The starting design was a 91-residue helical minibinder that lay with its first and third helices against the target, a DUF3349 domain-containing protein from Mycobacteriaceae.

Target sequence: MRQQIQSACDDVYRNPDDEGAVDRLRDLLGAEAGVSQTIWRRLVKLACDKLYDSPDDQDSRDLLLVLLTARGSATLYE

Starting design: MSKKEKKRKLALLFVKIVNLIIQILELLLELIKKLKKKKIPDAEKVAKKIEKAIKELEEIAKNSPEYSEWINDVIEVFRNFLEFILERYKQ

Here is the predicted structure of the unmutated complex.
């Protein structure tokens, strides 16, 4: 997941006028954008707790990354 | 500023914020590893890099009303996680 997010961000950086690149970044992050604040906080804490115990755990790393970045994806409309 | 130019600037700023988030997350994980291995001088250097990158996020939040609420939520998570890591190391 991290590599997919980084690649999508690189595409937007190269050409921010490319609406397809922006749409792909938004779609990649959008699956988690509708999570309520309460659920979001609980999932963030669970991921952080797991990462302290196991900093190489890829699933928790990807979950935390998506939670934090999806928060802002709604502003990428249009 | 035209509608298209604003959309372009917001997209570039979003990417900049995401790259900082990735950077800080990787530094936090490195900090955990250094502390668990008792590499304290290295851990202190990593913690300073984390604070510097959080300050970059704070500066963006001041200048970007479109993203400030999001960035401040992220900063809160990172500062709480940093505090949690450092407290657990101290026992």
């Amino acid at each position: 997941m991290r590599q997919q997010i980084q690649s999508a961000c690189d595409d937007v950086y190269r050409n921010p006028d490319d609406e397809g690149a922006v749409d792909r970044l938004r779609d990649l992050l959008g699956a988690e954008a509708g999570v309520s604040q309460t659920i979001w906080r609980r999932l963030v804490k669970l991921a952080c707790d797991k990462l302290y115990d196991s900093p190489d755990d890829q699933d928790s790393r990807d979950l935390l990354l998506v939670l934090l970045t999806a928060r802002g994806s709604a502003t990428l409309y249009e | 500023m035209s509608k298209k130019e604003k959309k372009r600037k917001l997209a570039l700023l979003f990417v900049k914020i995401v790259n900082l988030i990735i950077q800080i997350l990787e530094l936090l994980l490195e900090l955990i590893k250094k502390l668990k291995k008792k590499k304290i001088p290295d851990a202190e250097k990593v913690a300073k890099k984390i604070e510097k990158a959080i300050k970059e996020l704070e500066e963006i939040a001041k200048n970007s009303p479109e993203y400030s609420e999001w960035i401040n939520d992220v900063i809160e998570v990172f500062r709480n996680f940093l505090e949690f890591i450092l407290e657990r190391y101290k026992q």

The structures described here, and all effects on binding, were computed rather than measured.

Helix 1 laid a long hydrophobic stripe on the target, including Phe14, Val15, Val18, Ile21, Ile22, Leu25 and Leu29, with Glu26 and Lys33 forming salt bridges alongside. On helix 3, the binder's Trp70, Val74, Val77 and Phe78 gathered around target Leu68, while its Phe84, Ile85 and Arg88 met target Tyr52.

Round 1 introduced I22M+E26D, and the design ranked higher. Met22 touched the same target residues as the isoleucine had (Arg2, Gln6 and Leu65), and Asp26 preserved the salt bridge to target Arg2. Elsewhere, the binder's Asn19 and Tyr89 gained hydrogen bonds to target Gln6 and Tyr52, while its Glu76 lost a salt bridge to target Arg41. Flexible methionine or shorter aspartate may have fitted better, but their effects could not be separated. This became the working design, the base for further mutations.

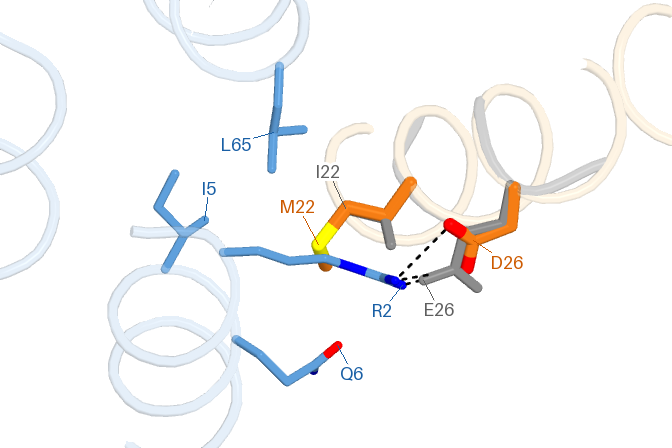
I22M+E26D beside target Arg2, Gln6 and Leu65, with old side chains in gray, new ones in orange and target residues in blue. Only one of the repeated predictions is pictured each time, with dashes for its possible hydrogen bonds; the text goes by what most predictions agree on, which may be fewer bonds.

In round 2, Y89S left predicted affinity about the same. Tyr89 had stacked against target Tyr52 and hydrogen bonded to it, whereas serine hardly reached it. The binder's Lys36 and Ile85 picked up contact with that ring, perhaps compensating. The mutation was not kept.

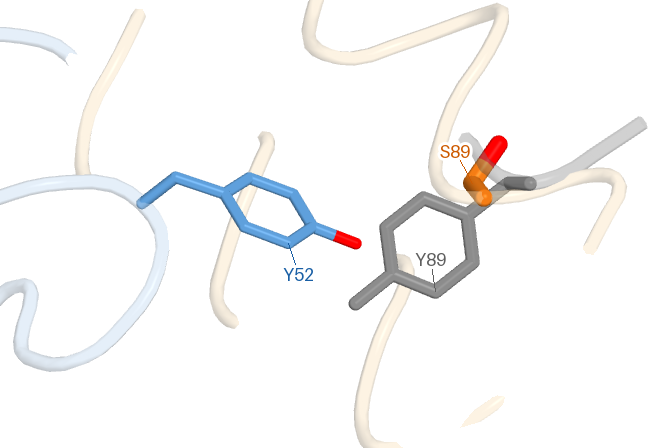
Y89S next to target Tyr52.

Round 3 tested N19Y, which was expected to enhance affinity. Asparagine had hydrogen bonded to target Gln6. Tyrosine instead rested on target Cys9 and hydrogen bonded to both the side chain and backbone of Asp10, and the bridge from binder Glu76 to target Arg41 returned. A ring tipped with a hydroxyl probably suited this spot because it could cover nonpolar surface and reach a polar partner at once. Tyr19 joined the working design.

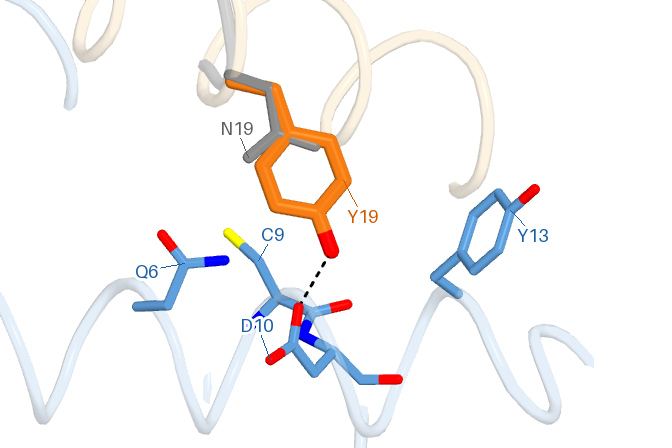
N19Y with target Gln6, Cys9, Asp10 and Tyr13.

With R88K+Y89F in round 4, the ranking was essentially unchanged. Both new side chains leaned on target Tyr52, as their predecessors had. These conservative swaps suggested that neither the guanidinium group nor the hydroxyl was needed there, and neither mutation was retained.

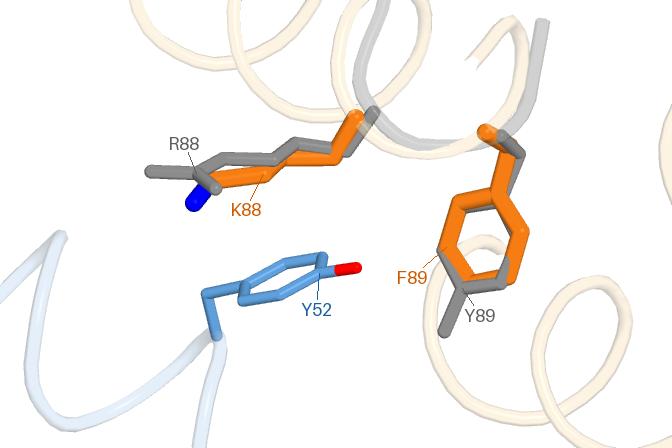
R88K+Y89F around target Tyr52.

Round 5 brought K7R+A11I, and predicted affinity was higher. Lys7 had simply lain against target Glu78, but arginine hydrogen bonded to that residue's backbone and formed a salt bridge with target Glu19. Ile11 settled onto target Val22, which alanine had only grazed. The binder's Leu10 and Tyr67 also made new contacts with target Thr75. Arginine's broad, charged tip and isoleucine's extra nonpolar bulk were both plausible contributors, and the pair was carried forward.

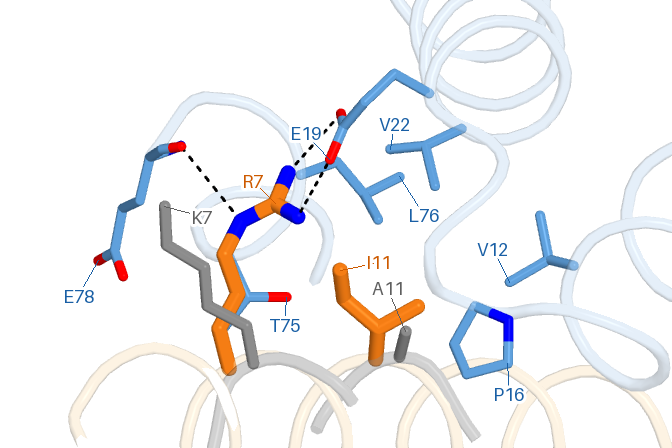
K7R+A11I among target Glu19, Val22, Thr75 and Glu78.

I32V, in round 6, made no appreciable difference to the ranking. Valine, one carbon smaller, still reached target Tyr52 and Pro55. Binder Leu10 lost touch with target Thr75 at no evident cost. The working design kept Ile32.

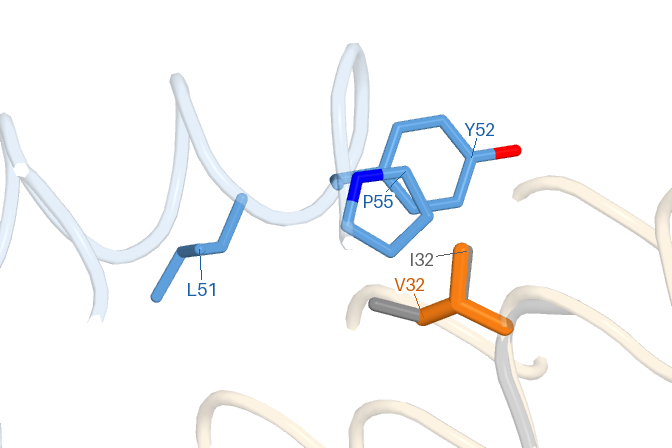
I32V near target Leu51, Tyr52 and Pro55.

The round 7 design, Y67N+F78K, ranked lower. Tyr67, in a binder loop, had covered target Thr75 and hydrogen bonded to it, while asparagine found no lasting partner. Lys78 gave up most of the phenylalanine's contact with target Leu68 and brought a charge toward a hydrophobic patch. Either loss of an aromatic ring could have been responsible, and both mutations were dropped.

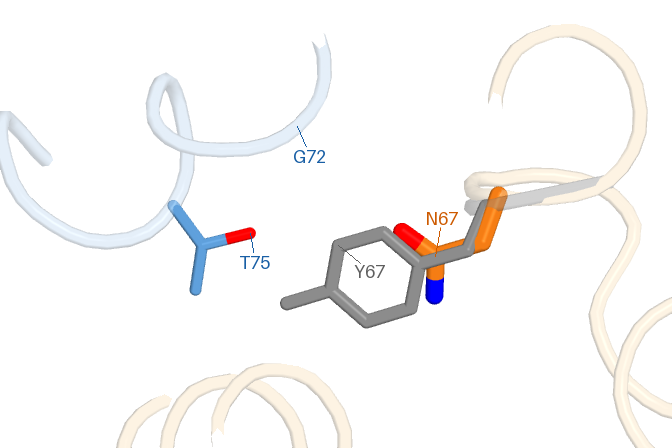
Y67N with target Gly72 and Thr75.

Round 8 combined R7E+V18R, and predicted affinity was much lower. Glu7 lost arginine's links to target Glu19 and Glu78, pairing with target Arg26 instead. Arg18 hydrogen bonded to target Gln6 and Thr69, but it put a long, charged side chain where a compact valine had fitted against Cys9 and Thr69. The binder's Leu12 and Phe14 also lost contact with target Tyr13 and Leu25, respectively. Crowding and the charge reversal may both have hurt, and the pair was discarded.

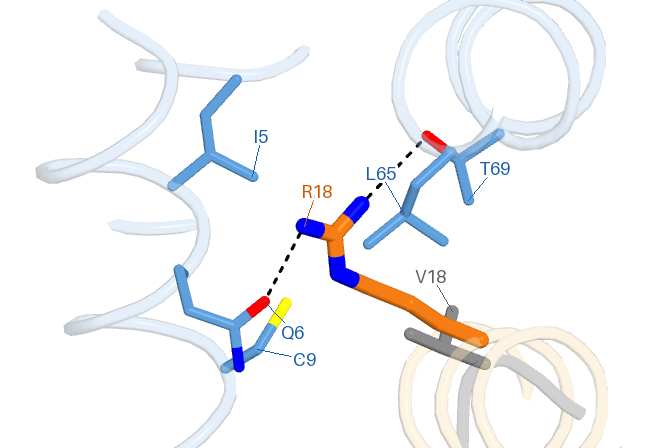
V18R amid target Gln6, Cys9, Leu65 and Thr69.

E76L+F84L ranked level with the working design in round 9. Leu76 gave up the salt bridge to target Arg41, and Leu84 only brushed target Tyr52, where phenylalanine had sat firmly. A new bridge from binder Arg88 to target Asp49 may have offset these losses, or the old contacts may have mattered little. Neither mutation was adopted.

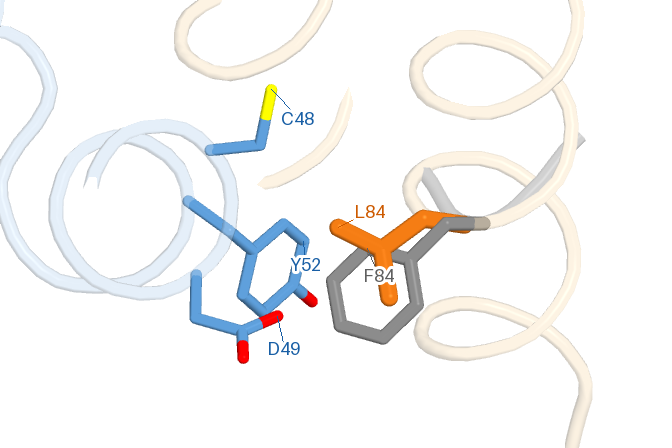
F84L beside target Cys48, Asp49 and Tyr52.

In round 10, L29I was expected to have little effect on affinity. Isoleucine met target Leu51, Pro55 and Arg61 just as leucine had, so the site appeared to accept either branching pattern. The binder kept its leucine.

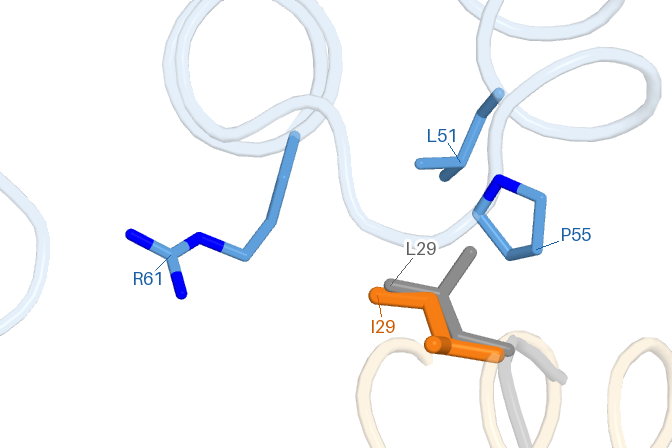
L29I against target Leu51, Pro55 and Arg61.

Round 11 tried F78W, and predicted affinity held steady. Tryptophan maintained the contact with target Leu68 and extended to Leu64. There was evidently room for a larger ring, but the added surface brought no clear benefit, so Phe78 stayed.

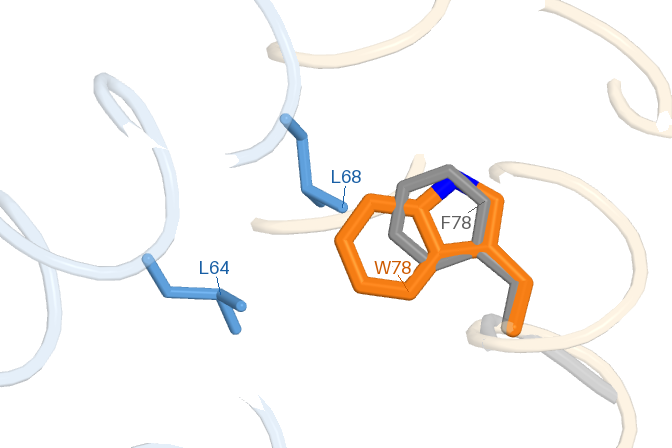
F78W with target Leu64 and Leu68.

The mutations of round 12, R7K+Y19R, were expected to reduce affinity. Lys7 kept the hydrogen bond to the backbone of target Glu78 but lost the bridge to Glu19. Arg19 formed a salt bridge with target Asp10 and touched Tyr13, while giving up the tyrosine's packing on Cys9 and its backbone hydrogen bonds. Charge complementarity alone seemed insufficient, although the cost could not be assigned to either position. The working design was unaltered.

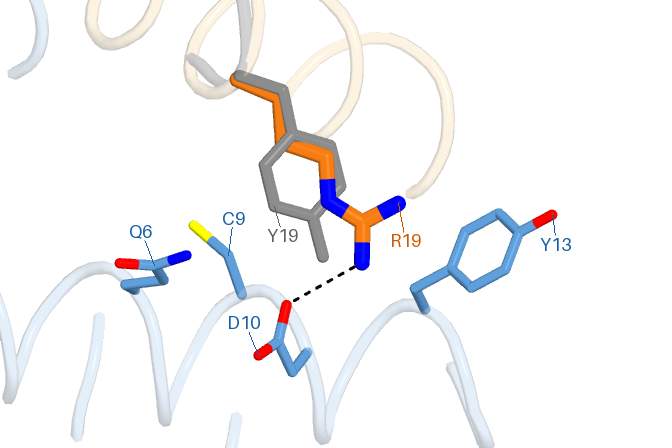
Y19R near target Cys9, Asp10 and Tyr13.

For V15I in round 13, the ranking stayed about where it was. Isoleucine added target Tyr13 to valine's contacts with Cys9 and Val12, but binder Ile11 lost its contact with target Val22. The gain and loss may have balanced, and Val15 remained.

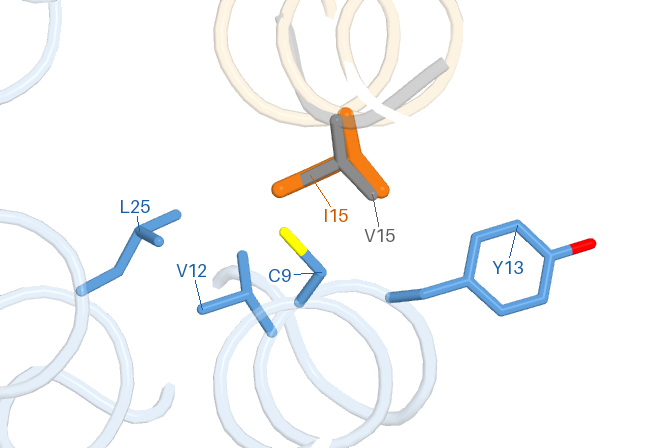
V15I among target Cys9, Val12 and Tyr13.

Round 14 paired R7N+F14M, and the design ranked far lower. Asparagine was too short to maintain arginine's links to target Glu19 and Glu78. Phe14 had filled a site formed by target Leu25, Leu29, Gly72, Ser73 and Leu76, and the slimmer methionine no longer reached Leu25 or Ser73. The binder's Leu10 and Tyr67 also lost interactions with target Thr75. The pair probably loosened this whole end of the interface and was not kept.

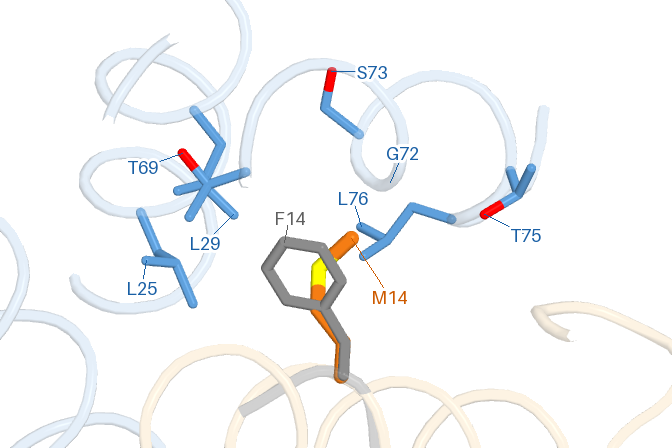
F14M with target Leu25, Leu29, Gly72, Ser73 and Leu76.

Predicted affinity was similar with L25I+L29I in round 15. The binder's Ile25 retained contact with target Leu65 and added Leu64, while Ile29 again had the same partners as leucine. Hydrophobic character seemed to matter more than exact shape here. Both leucines were left in place.

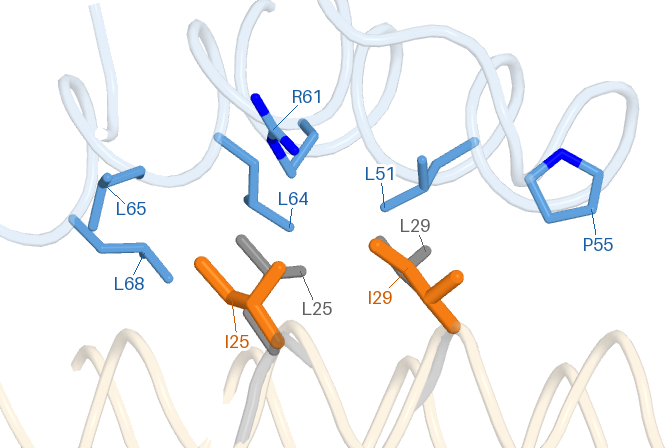
L25I+L29I facing target Leu51, Pro55, Arg61, Leu64 and Leu65.

In round 16, I21M+F84K ranked neither clearly higher nor lower. Methionine took over isoleucine's contacts with target Leu68 and Thr69. Lys84 still lay along target Tyr52 and added a salt bridge to Asp49, so this edge position apparently tolerated charge. Packing elsewhere shifted, with both gains and losses, and the mutations were set aside.

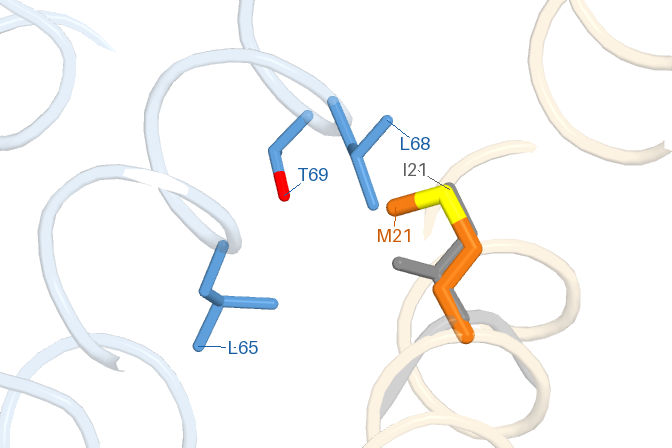
I21M beside target Leu65, Leu68 and Thr69.

Round 17 made the single mutation V18W, and predicted affinity was lower. Tryptophan went beyond valine's partners, target Cys9 and Thr69, to touch Ile5, Gln6 and Leu65, and it hydrogen bonded to Thr69. However, the binder's Ile21 lost target Thr69 and its Met22 lost target Leu65. The large ring probably displaced its neighbours, which also fitted the result with arginine at this position. Val18 was retained.

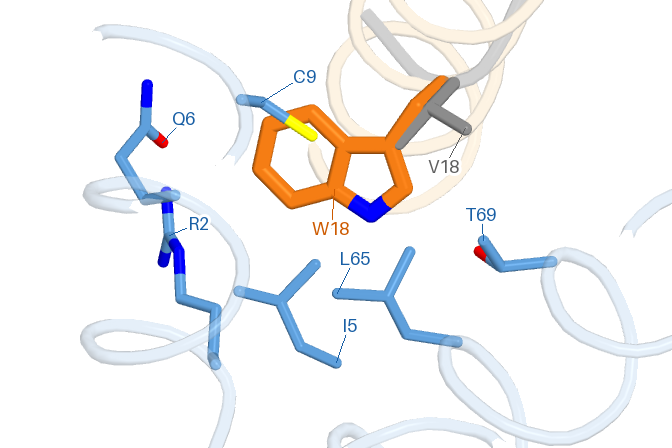
V18W amid target Ile5, Gln6, Cys9, Leu65 and Thr69.

R7N+I32V ranked lower in round 18. Val32 again preserved the contacts with target Tyr52 and Pro55, while Asn7 lost the bridge to target Glu19 and scarcely reached Glu78. Because I32V alone had been neutral, the decline pointed to the loss of Arg7. It also suggested that F14M had contributed to the steeper fall in round 14. Neither mutation was carried forward.

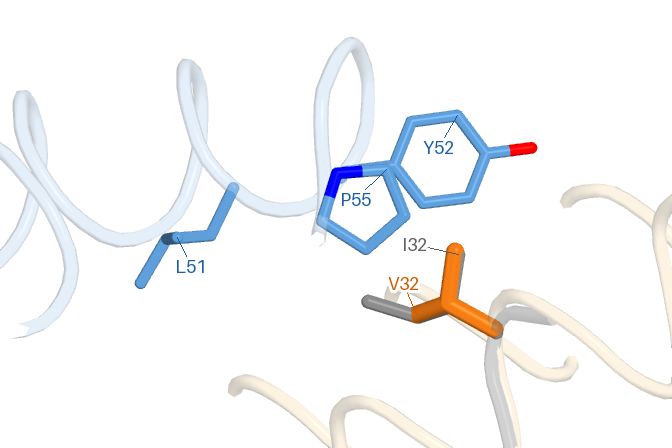
I32V next to target Leu51, Tyr52 and Pro55.

Round 19 tested E76F, with no meaningful change in predicted affinity. The salt bridge to target Arg41 disappeared, and phenylalanine made no persistent contact in its place. Together with round 9, this implied that the bridge contributed little, as is common for exposed ion pairs. Glu76 stayed in the binder.

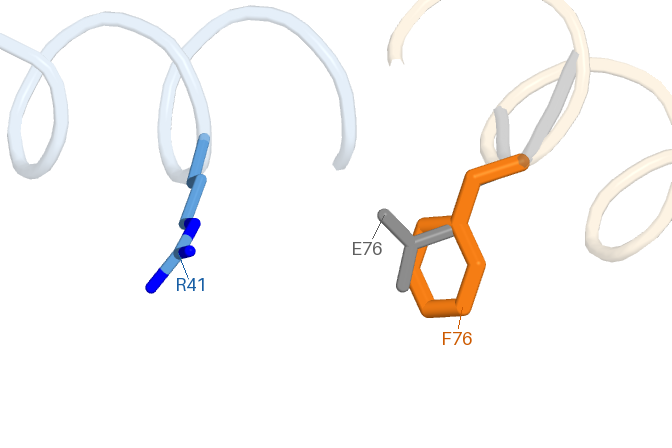
E76F near target Arg41.

The best design overall was the working design reached in round 5, carrying K7R+A11I+N19Y+I22M+E26D, all on helix 1. It ranked far higher than the starting design, and its interface was predicted with confidence.

Final design: MSKKEKRRKLILLFVKIVYLIMQILDLLLELIKKLKKKKIPDAEKVAKKIEKAIKELEEIAKNSPEYSEWINDVIEVFRNFLEFILERYKQ

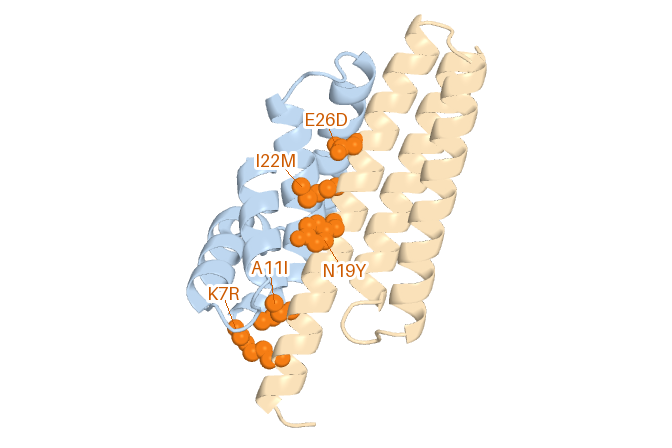
The whole final complex, with the target in pale blue, the binder in pale orange and side chains that differ from the start as orange spheres.

For this target, the predictions favored a well-fitted hydrophobic stripe on helix 1, supported by specific polar contacts. They preferred arginine at binder position 7, reaching target Glu19 and Glu78, and tyrosine at 19, spanning target Cys9 and Asp10. Position 18 appeared to need a small nonpolar side chain such as valine, and 14 probably needed its aromatic ring. Ile11, Met22 and Asp26 belonged to favorable pairs, though none was tested alone. Binder positions 15, 21, 25, 29 and 32 accepted similar hydrophobic residues.

Beyond helix 1, the predictions supported keeping aromatic residues at binder positions 67 and 78, against target Thr75 and Leu68, although the evidence came from replacing both together. The binder's Trp70, Val74, Val77 and Phe81 supplied further packing but were never varied, while positions 76, 84, 88 and 89 were permissive. The changes to avoid were bulk at 18, a short or acidic residue at 7, and probably a slimmer side chain at 14 or a charge at 78. Extra contacts were no guarantee of higher predicted affinity, especially when they came at the expense of neighbouring packing.